# Reshaping a nanobody against ribosomal protein S24

The target is 40S ribosomal protein S24: MADGTATIRTRKFLTNRLLQRKQMVVDVLHPGRPNVSKAEIREKLAKVYKTTADVIFCFGFKTAYGGGRSTGFALIYDSLDFAKKFETKVSLNQTWSL

The starting nanobody, numbered sequentially along its chain, is: QVQLQESGGGLVQAGGSLRLSCAASGSISSFSFIGWYRQAPGKEREFVAAIILGSILLYADSVKGRFTISRDNAKNTVYLQMNSLKPEDTAVYYCAVESYSDPDEIYWGQGTQVTVSS

Here is the predicted structure of the unmutated complex.
Amino acid sequence: MADGTATIRTRKFLTNRLLQRKQMVVDVLHPGRPNVSKAEIREKLAKVYKTTADVIFCFGFKTAYGGGRSTGFALIYDSLDFAKKFETKVSLNQTWSL
Amino acid sequence: QVQLQESGGGLVQAGGSLRLSCAASGSISSFSFIGWYRQAPGKEREFVAAIILGSILLYADSVKGRFTISRDNAKNTVYLQMNSLKPEDTAVYYCAVESYSDPDEIYWGQGTQVTVSS
Repeated sequence: MADGTATIRTRKFLTNRLLQRKQMVVDVLHPGRPNVSKAEIREKLAKVYKTTADVIFCFGFKTAYGGGRSTGFALIYDSLDFAKKFETKVSLNQTWSL
Repeated sequence: QVQLQESGGGLVQAGGSLRLSCAASGSISSFSFIGWYRQAPGKEREFVAAIILGSILLYADSVKGRFTISRDNAKNTVYLQMNSLKPEDTAVYYCAVESYSDPDEIYWGQGTQVTVSS
């Protein structure tokens, strides 16, 4: 299908140097499509941030009333080694404000 | 399929507190995202708070410092402690989850009404 090209935009961007990751709100514009998979979103973010999808984690995507737009959250780690370290959950209550 | 049931809503005076609970049919340790959203009449459902990857706590700016998300794995329950409530917090509150094993599927509860009077 040629239609359904999805465009991403990031906002509320935060570089967390202590946890060596980027944290962001992701908006996805997908007119003519009911949703966009997390796999596609990760690949698009990988291109924008010049990295690979395996260090990108997406959560909580919700499509807006009326469709065609979705908003969610993403983490992009500096490397897979850092992602693995923080996946072991070294501490509780790591707080992030939007 | 995951089933969620919120409870703990009600009527409270401004400045008061409530604790919302979300009971899950599955093990909450299997969820990569556990969140609270709210929807006021005539508005879109908006994000309130979440636990990401079991350890990252995320709050909307409007509730940070007043609301605390937590969980109790033994009771298979997620909580939202709401302090210093304001009339602007009046809404139906929904819990939502995503599992590690089905990452493109989000499951919602039925919601619980919170009304904050001035």

All structures and binding outcomes here are computer predictions, not measurements.

## 1. I56P

Predicted affinity falls sharply with I56P in CDR2, and the mutant cannot be placed reliably on the target. The original isoleucine rests against target R21, while its neighbour L57 forms backbone hydrogen bonds with target Q94 and W96. Proline restricts the backbone and probably distorts this pairing.

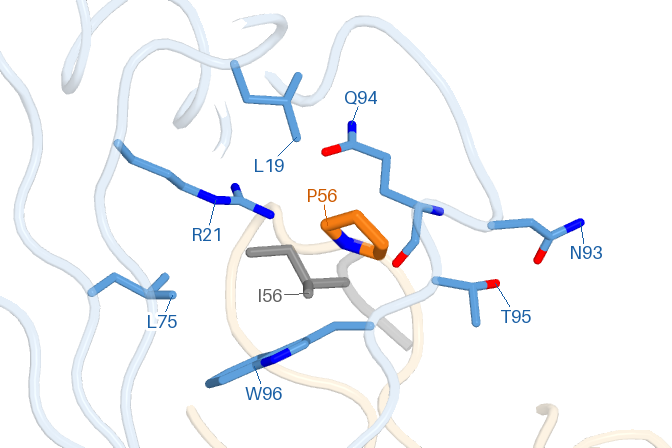
I56P is overlaid on the parent's pose near target R21, Q94 and W96, with the old side chain gray, the new one orange and target residues blue. Each close-up shows one of several predicted models, with close polar atoms joined by dashes; only those that persist from model to model count as bonds in the text.

## 2. L53R, S55A, D104T

Together, L53R, S55A and D104T cause a large fall in predicted affinity and leave no dependable complex. In the parent, L53 touches target F59, and D104 hydrogen-bonds to the backbone of target K38. Putting charge into a hydrophobic contact could be costly, as could losing that bond.

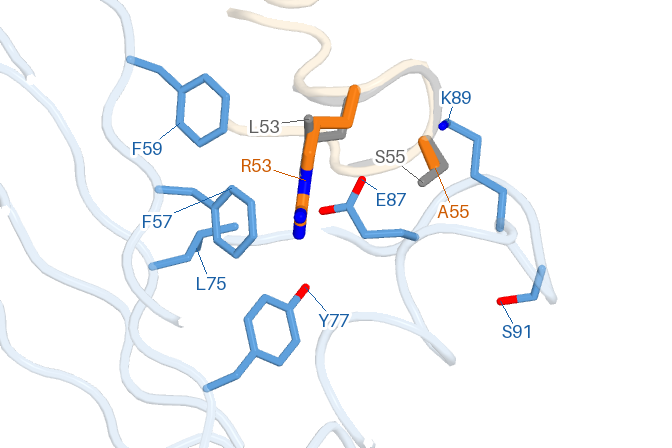
L53R and S55A are overlaid near target F59, E87 and S91.

## 3. Y59Q, E98F, D104W

With Y59Q, E98F and D104W, predicted affinity falls steeply and the binding mode becomes uncertain. The parent's Y59 lies against target T95, while E98 forms a salt bridge with target K38 and D104 bonds to that lysine's backbone. Bulky aromatics are unlikely to substitute for these two acids.

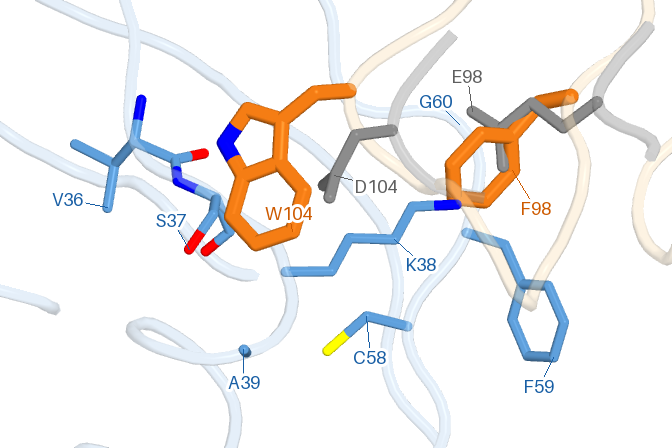
E98F and D104W are overlaid near target S37, K38 and G60.

## 4. P103V

P103V in CDR3 leaves predicted affinity essentially unchanged. Proline's backbone hydrogen bond to target K38 gives way to a glancing contact, and binder L57 loses touch with target N93. Neither interaction seems decisive. The starting design remains the parent.

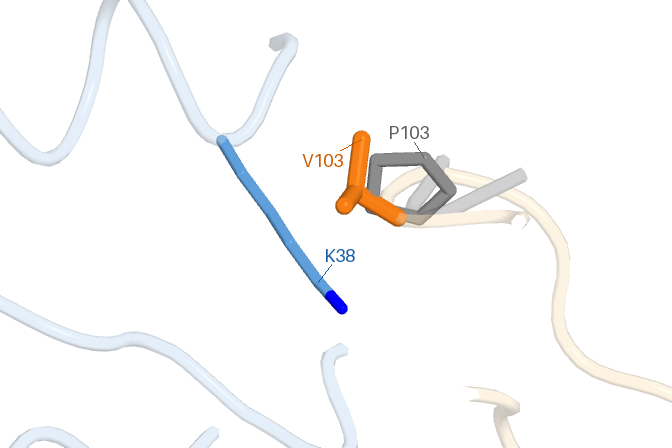
P103V is shown beside target K38.

## 5. F33L

The CDR1 replacement F33L brings a large fall in predicted affinity, with no reliable placement. Phenylalanine sits against target F59, G60 and F73. Leucine is also hydrophobic, so this patch probably needs the ring's size or flat shape.

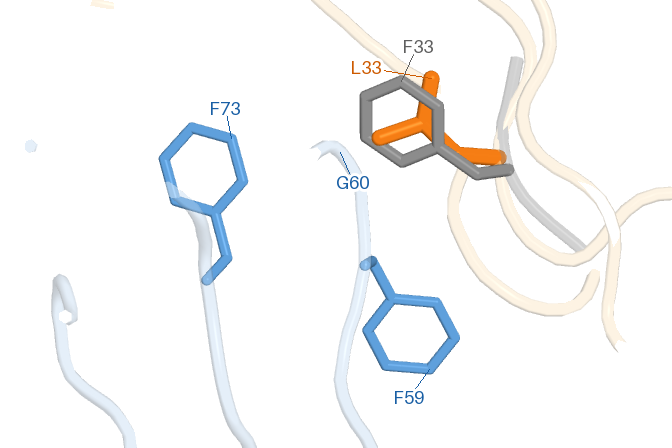
F33L is overlaid near target F59, G60 and F73.

## 6. F33W, I52K, G54R, Y100H

Combining F33W, I52K, G54R and Y100H makes predicted affinity fall far below the parent's and leaves the complex ill defined. Binder F33 and I52 both touch target F59, whereas G54 and Y100 have no stable partner. Tryptophan may crowd the aromatic patch, or lysine may bury a charge there.

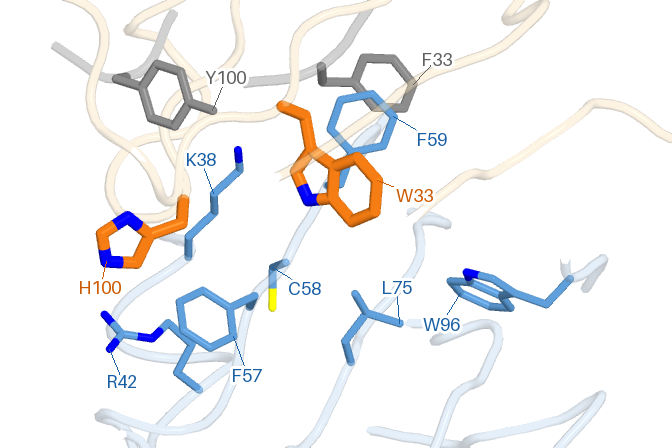
F33W and Y100H are shown with target K38, F59 and W96.

## 7. S32T, S55A, L58I, D104G

For S32T, S55A, L58I and D104G, predicted affinity falls heavily, and no trustworthy structure emerges. The parent's L58 nestles among target F73, W96 and L98, where isoleucine's different branching may fit poorly. Glycine also removes the side chain that bonds to target K38, but the four effects cannot be separated.

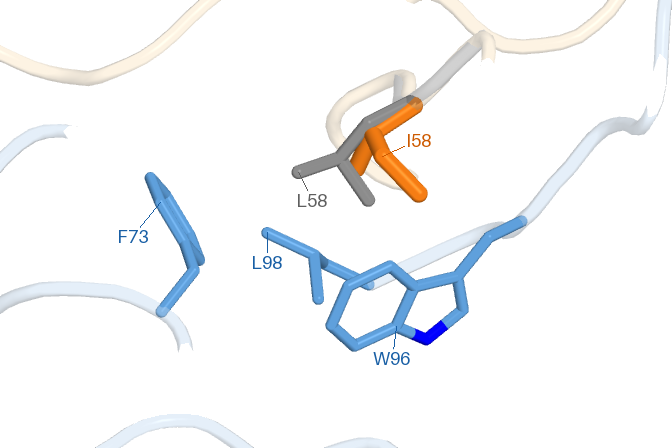
L58I is overlaid near target F73, W96 and L98.

## 8. S55K

With S55K in CDR2, predicted affinity rises. Serine only grazes target residues 91 to 94. Lysine lies against target F86, hydrogen-bonds to the backbones of F86, E87 and V90, and pairs its own backbone with target Q94. Its length probably lets the positive tip reach carbonyl oxygens at the end of a helix.

Elsewhere, binder I56 gains contact with target W96, while binder D61 loses its bond to target S97. This mutant becomes the parent.

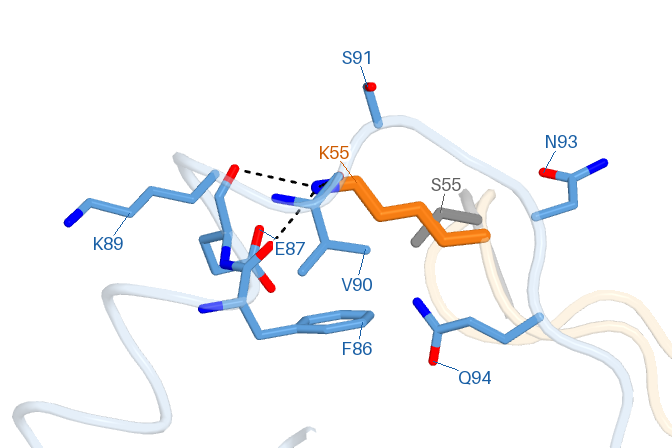
S55K is shown with target F86, E87, V90 and Q94.

## 9. S32R, L57M, Y59F

Adding S32R, L57M and Y59F raises predicted affinity further, and all three carry forward. Where serine only brushed target F59, R32 rests against it and hydrogen-bonds to the backbone of target C58, despite the nearby positive charge of target K38. Binder M57 and F59 keep their predecessors' contacts, including backbone pairing with target Q94, W96 and L98.

Binder E44 trades target Y65 for a salt bridge with R69, binder E98 gains a bond to the backbone of target F61, and binder R45 loses one to target K62. The arginine is a plausible contributor, though it is not tested alone.

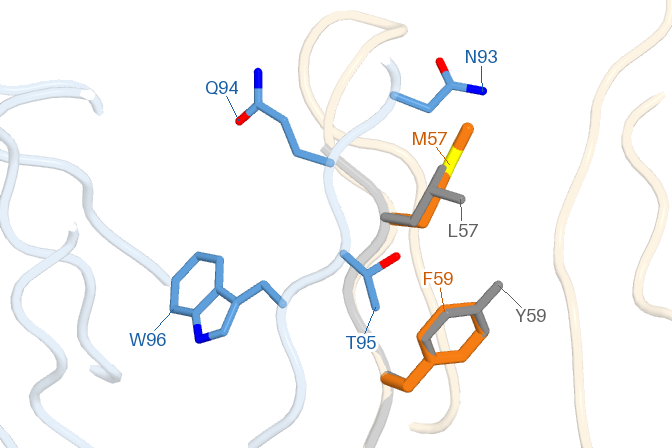
Y59F and L57M are shown with target N93, Q94, T95 and W96.

## 10. R32Y

R32Y produces a steep fall in predicted affinity and an unreliable complex. Arginine both touches target F59 and bonds to the backbone of target C58. A rigid tyrosine ring probably cannot do both, even though it removes the like charge near target K38.

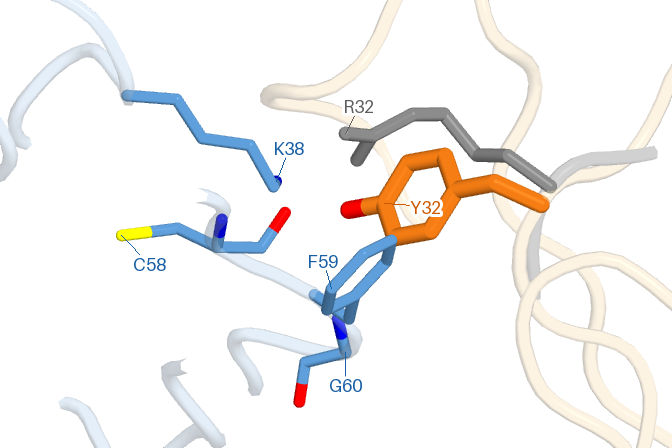
R32Y is overlaid near target K38, C58 and F59.

## 11. F33D, L53I, L58T, P103R

When F33D, L53I, L58T and P103R are combined, predicted affinity falls sharply and no clear binding mode remains. In the parent, F33 and L58 both meet target F73, and L53 meets target F59. Polar aspartate and threonine would likely cover this hydrophobic surface poorly.

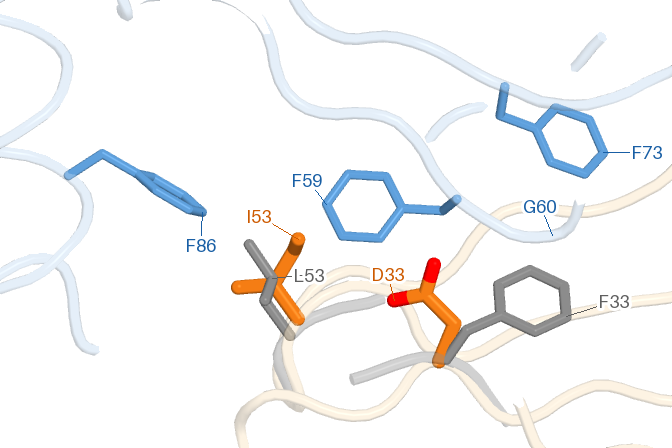
F33D and L53I are overlaid near target F59, F73 and F86.

## 12. R32S, K55G, F59Y

The mutant carrying R32S, K55G and F59Y shows a large fall in predicted affinity, with its placement in doubt. Glycine has no side chain to reach the target backbone at F86, E87 and V90, and serine is probably too short to reach target C58. Either loss could contribute.

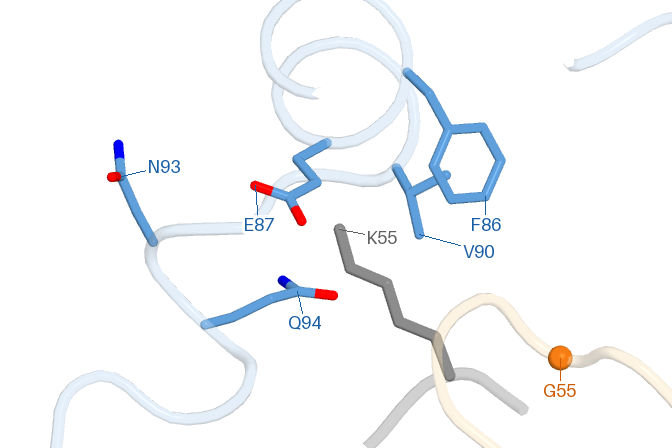
K55G is shown with target F86, E87 and V90.

## 13. I34E, K55R, Y100E, I106M

After I34E, K55R, Y100E and I106M, predicted affinity rises, giving a new parent. R55 keeps lysine's bonds to target F86 and Q94 and loses those to E87 and V90, but now lies against V90. In CDR3, M106 settles against target G60, where isoleucine only skimmed target F61.

Binder positions 34 and 100 have no steady contact before or after. Closer packing may explain the gain, but no single replacement can be credited.

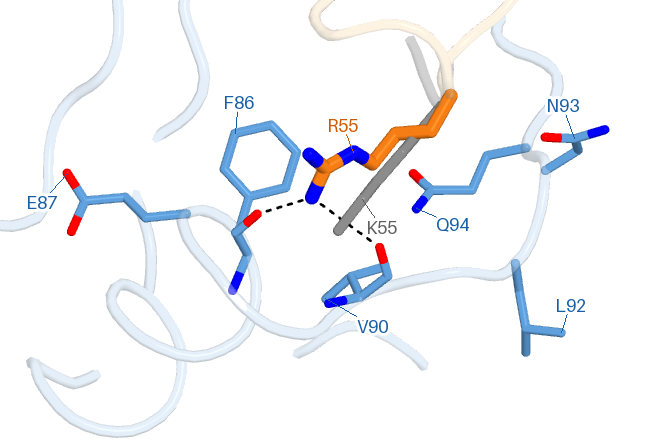
K55R is shown with target F86, V90 and Q94.

## 14. R55T, F59S, D104G, M106I

R55T, F59S, D104G and M106I send predicted affinity far down, without a dependable structure. The replaced side chains touch target F86, T95, S37 and G60, respectively. Each replacement has less reach, so several parts of the interface may loosen at once.

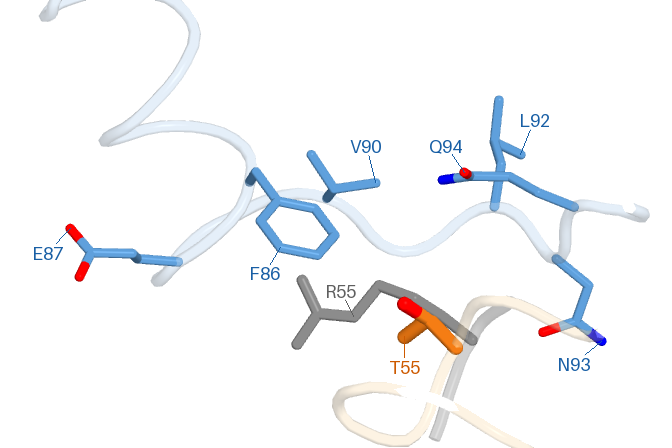
R55T is overlaid near target F86, V90 and Q94.

## 15. R32S, F59Y, M106Q

With R32S, F59Y and M106Q, predicted affinity falls greatly. S32 still touches target F59 but lacks the bond to target C58, while binder Y59 keeps phenylalanine's contacts. Q106 exchanges packing against target G60 for a bond to the backbone of target F61, which binder E98 no longer makes.

Binder L53 and I56 also lose target F86. These losses apparently outweigh regained framework contacts with target Y65 and K62.

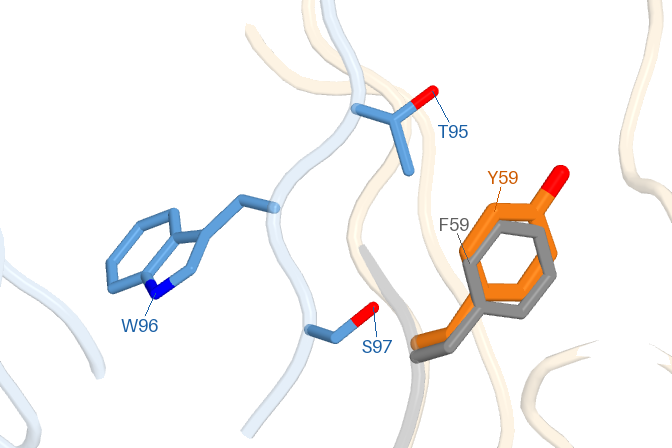
F59Y is shown with target T95, W96 and S97.

## 16. I56L, M57R, E98D, P103R

The replacements I56L, M57R, E98D and P103R lower predicted affinity, so the parent stays. L56 gains target T95 but loses F86, and R57 preserves the backbone pairing. The shorter D98 keeps the salt bridge to target K38 but loses the bond to target F61, while R103 only grazes that lysine. Since P103V was tolerated, the losses at binder positions 56 and 98 may matter more.

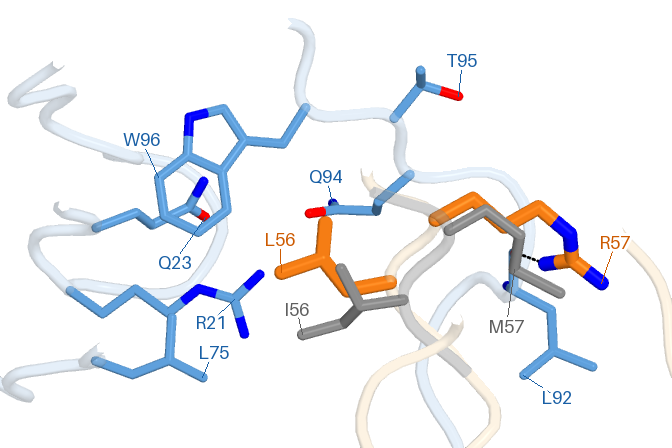
I56L and M57R are shown with target Q94, T95 and W96.

## What this target wants from a binder

The best design is mutant 13, with predicted affinity far above the start. It carries S32R, I34E, S55R, L57M, Y59F, Y100E and I106M.

Its sequence is: QVQLQESGGGLVQAGGSLRLSCAASGSISSFRFEGWYRQAPGKEREFVAAIILGRIMLFADSVKGRFTISRDNAKNTVYLQMNSLKPEDTAVYYCAVESESDPDEMYWGQGTQVTVSS

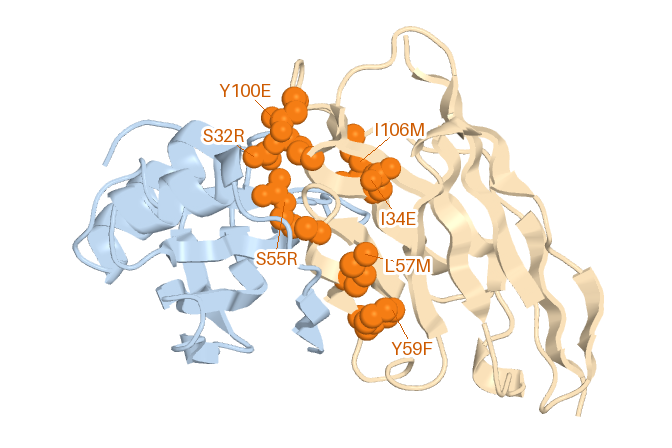
The final complex shows the target in pale blue and the binder in pale orange, with changed side chains as orange spheres.

The predictions favor hydrophobic cover for target F59, F73, F86 and W96, supplied by binder F33, F47, I52, L53, I56 and L58. Alongside it, binder positions 55, 57 and 59 pair their backbones with target Q94, W96 and L98.

Around this core, they favor long side chains that reach the target backbone: lysine or arginine at binder position 55, arginine at 32 and, less certainly, methionine at 106. Binder E98 and D104 are best kept acidic beside target K38, although neither is changed alone.

The clearest things to avoid are proline at binder position 56, leucine at 33 and tyrosine at 32. The combined mutants also argue against putting charged or polar residues into the hydrophobic core and against shortening the side chains that reach the target backbone.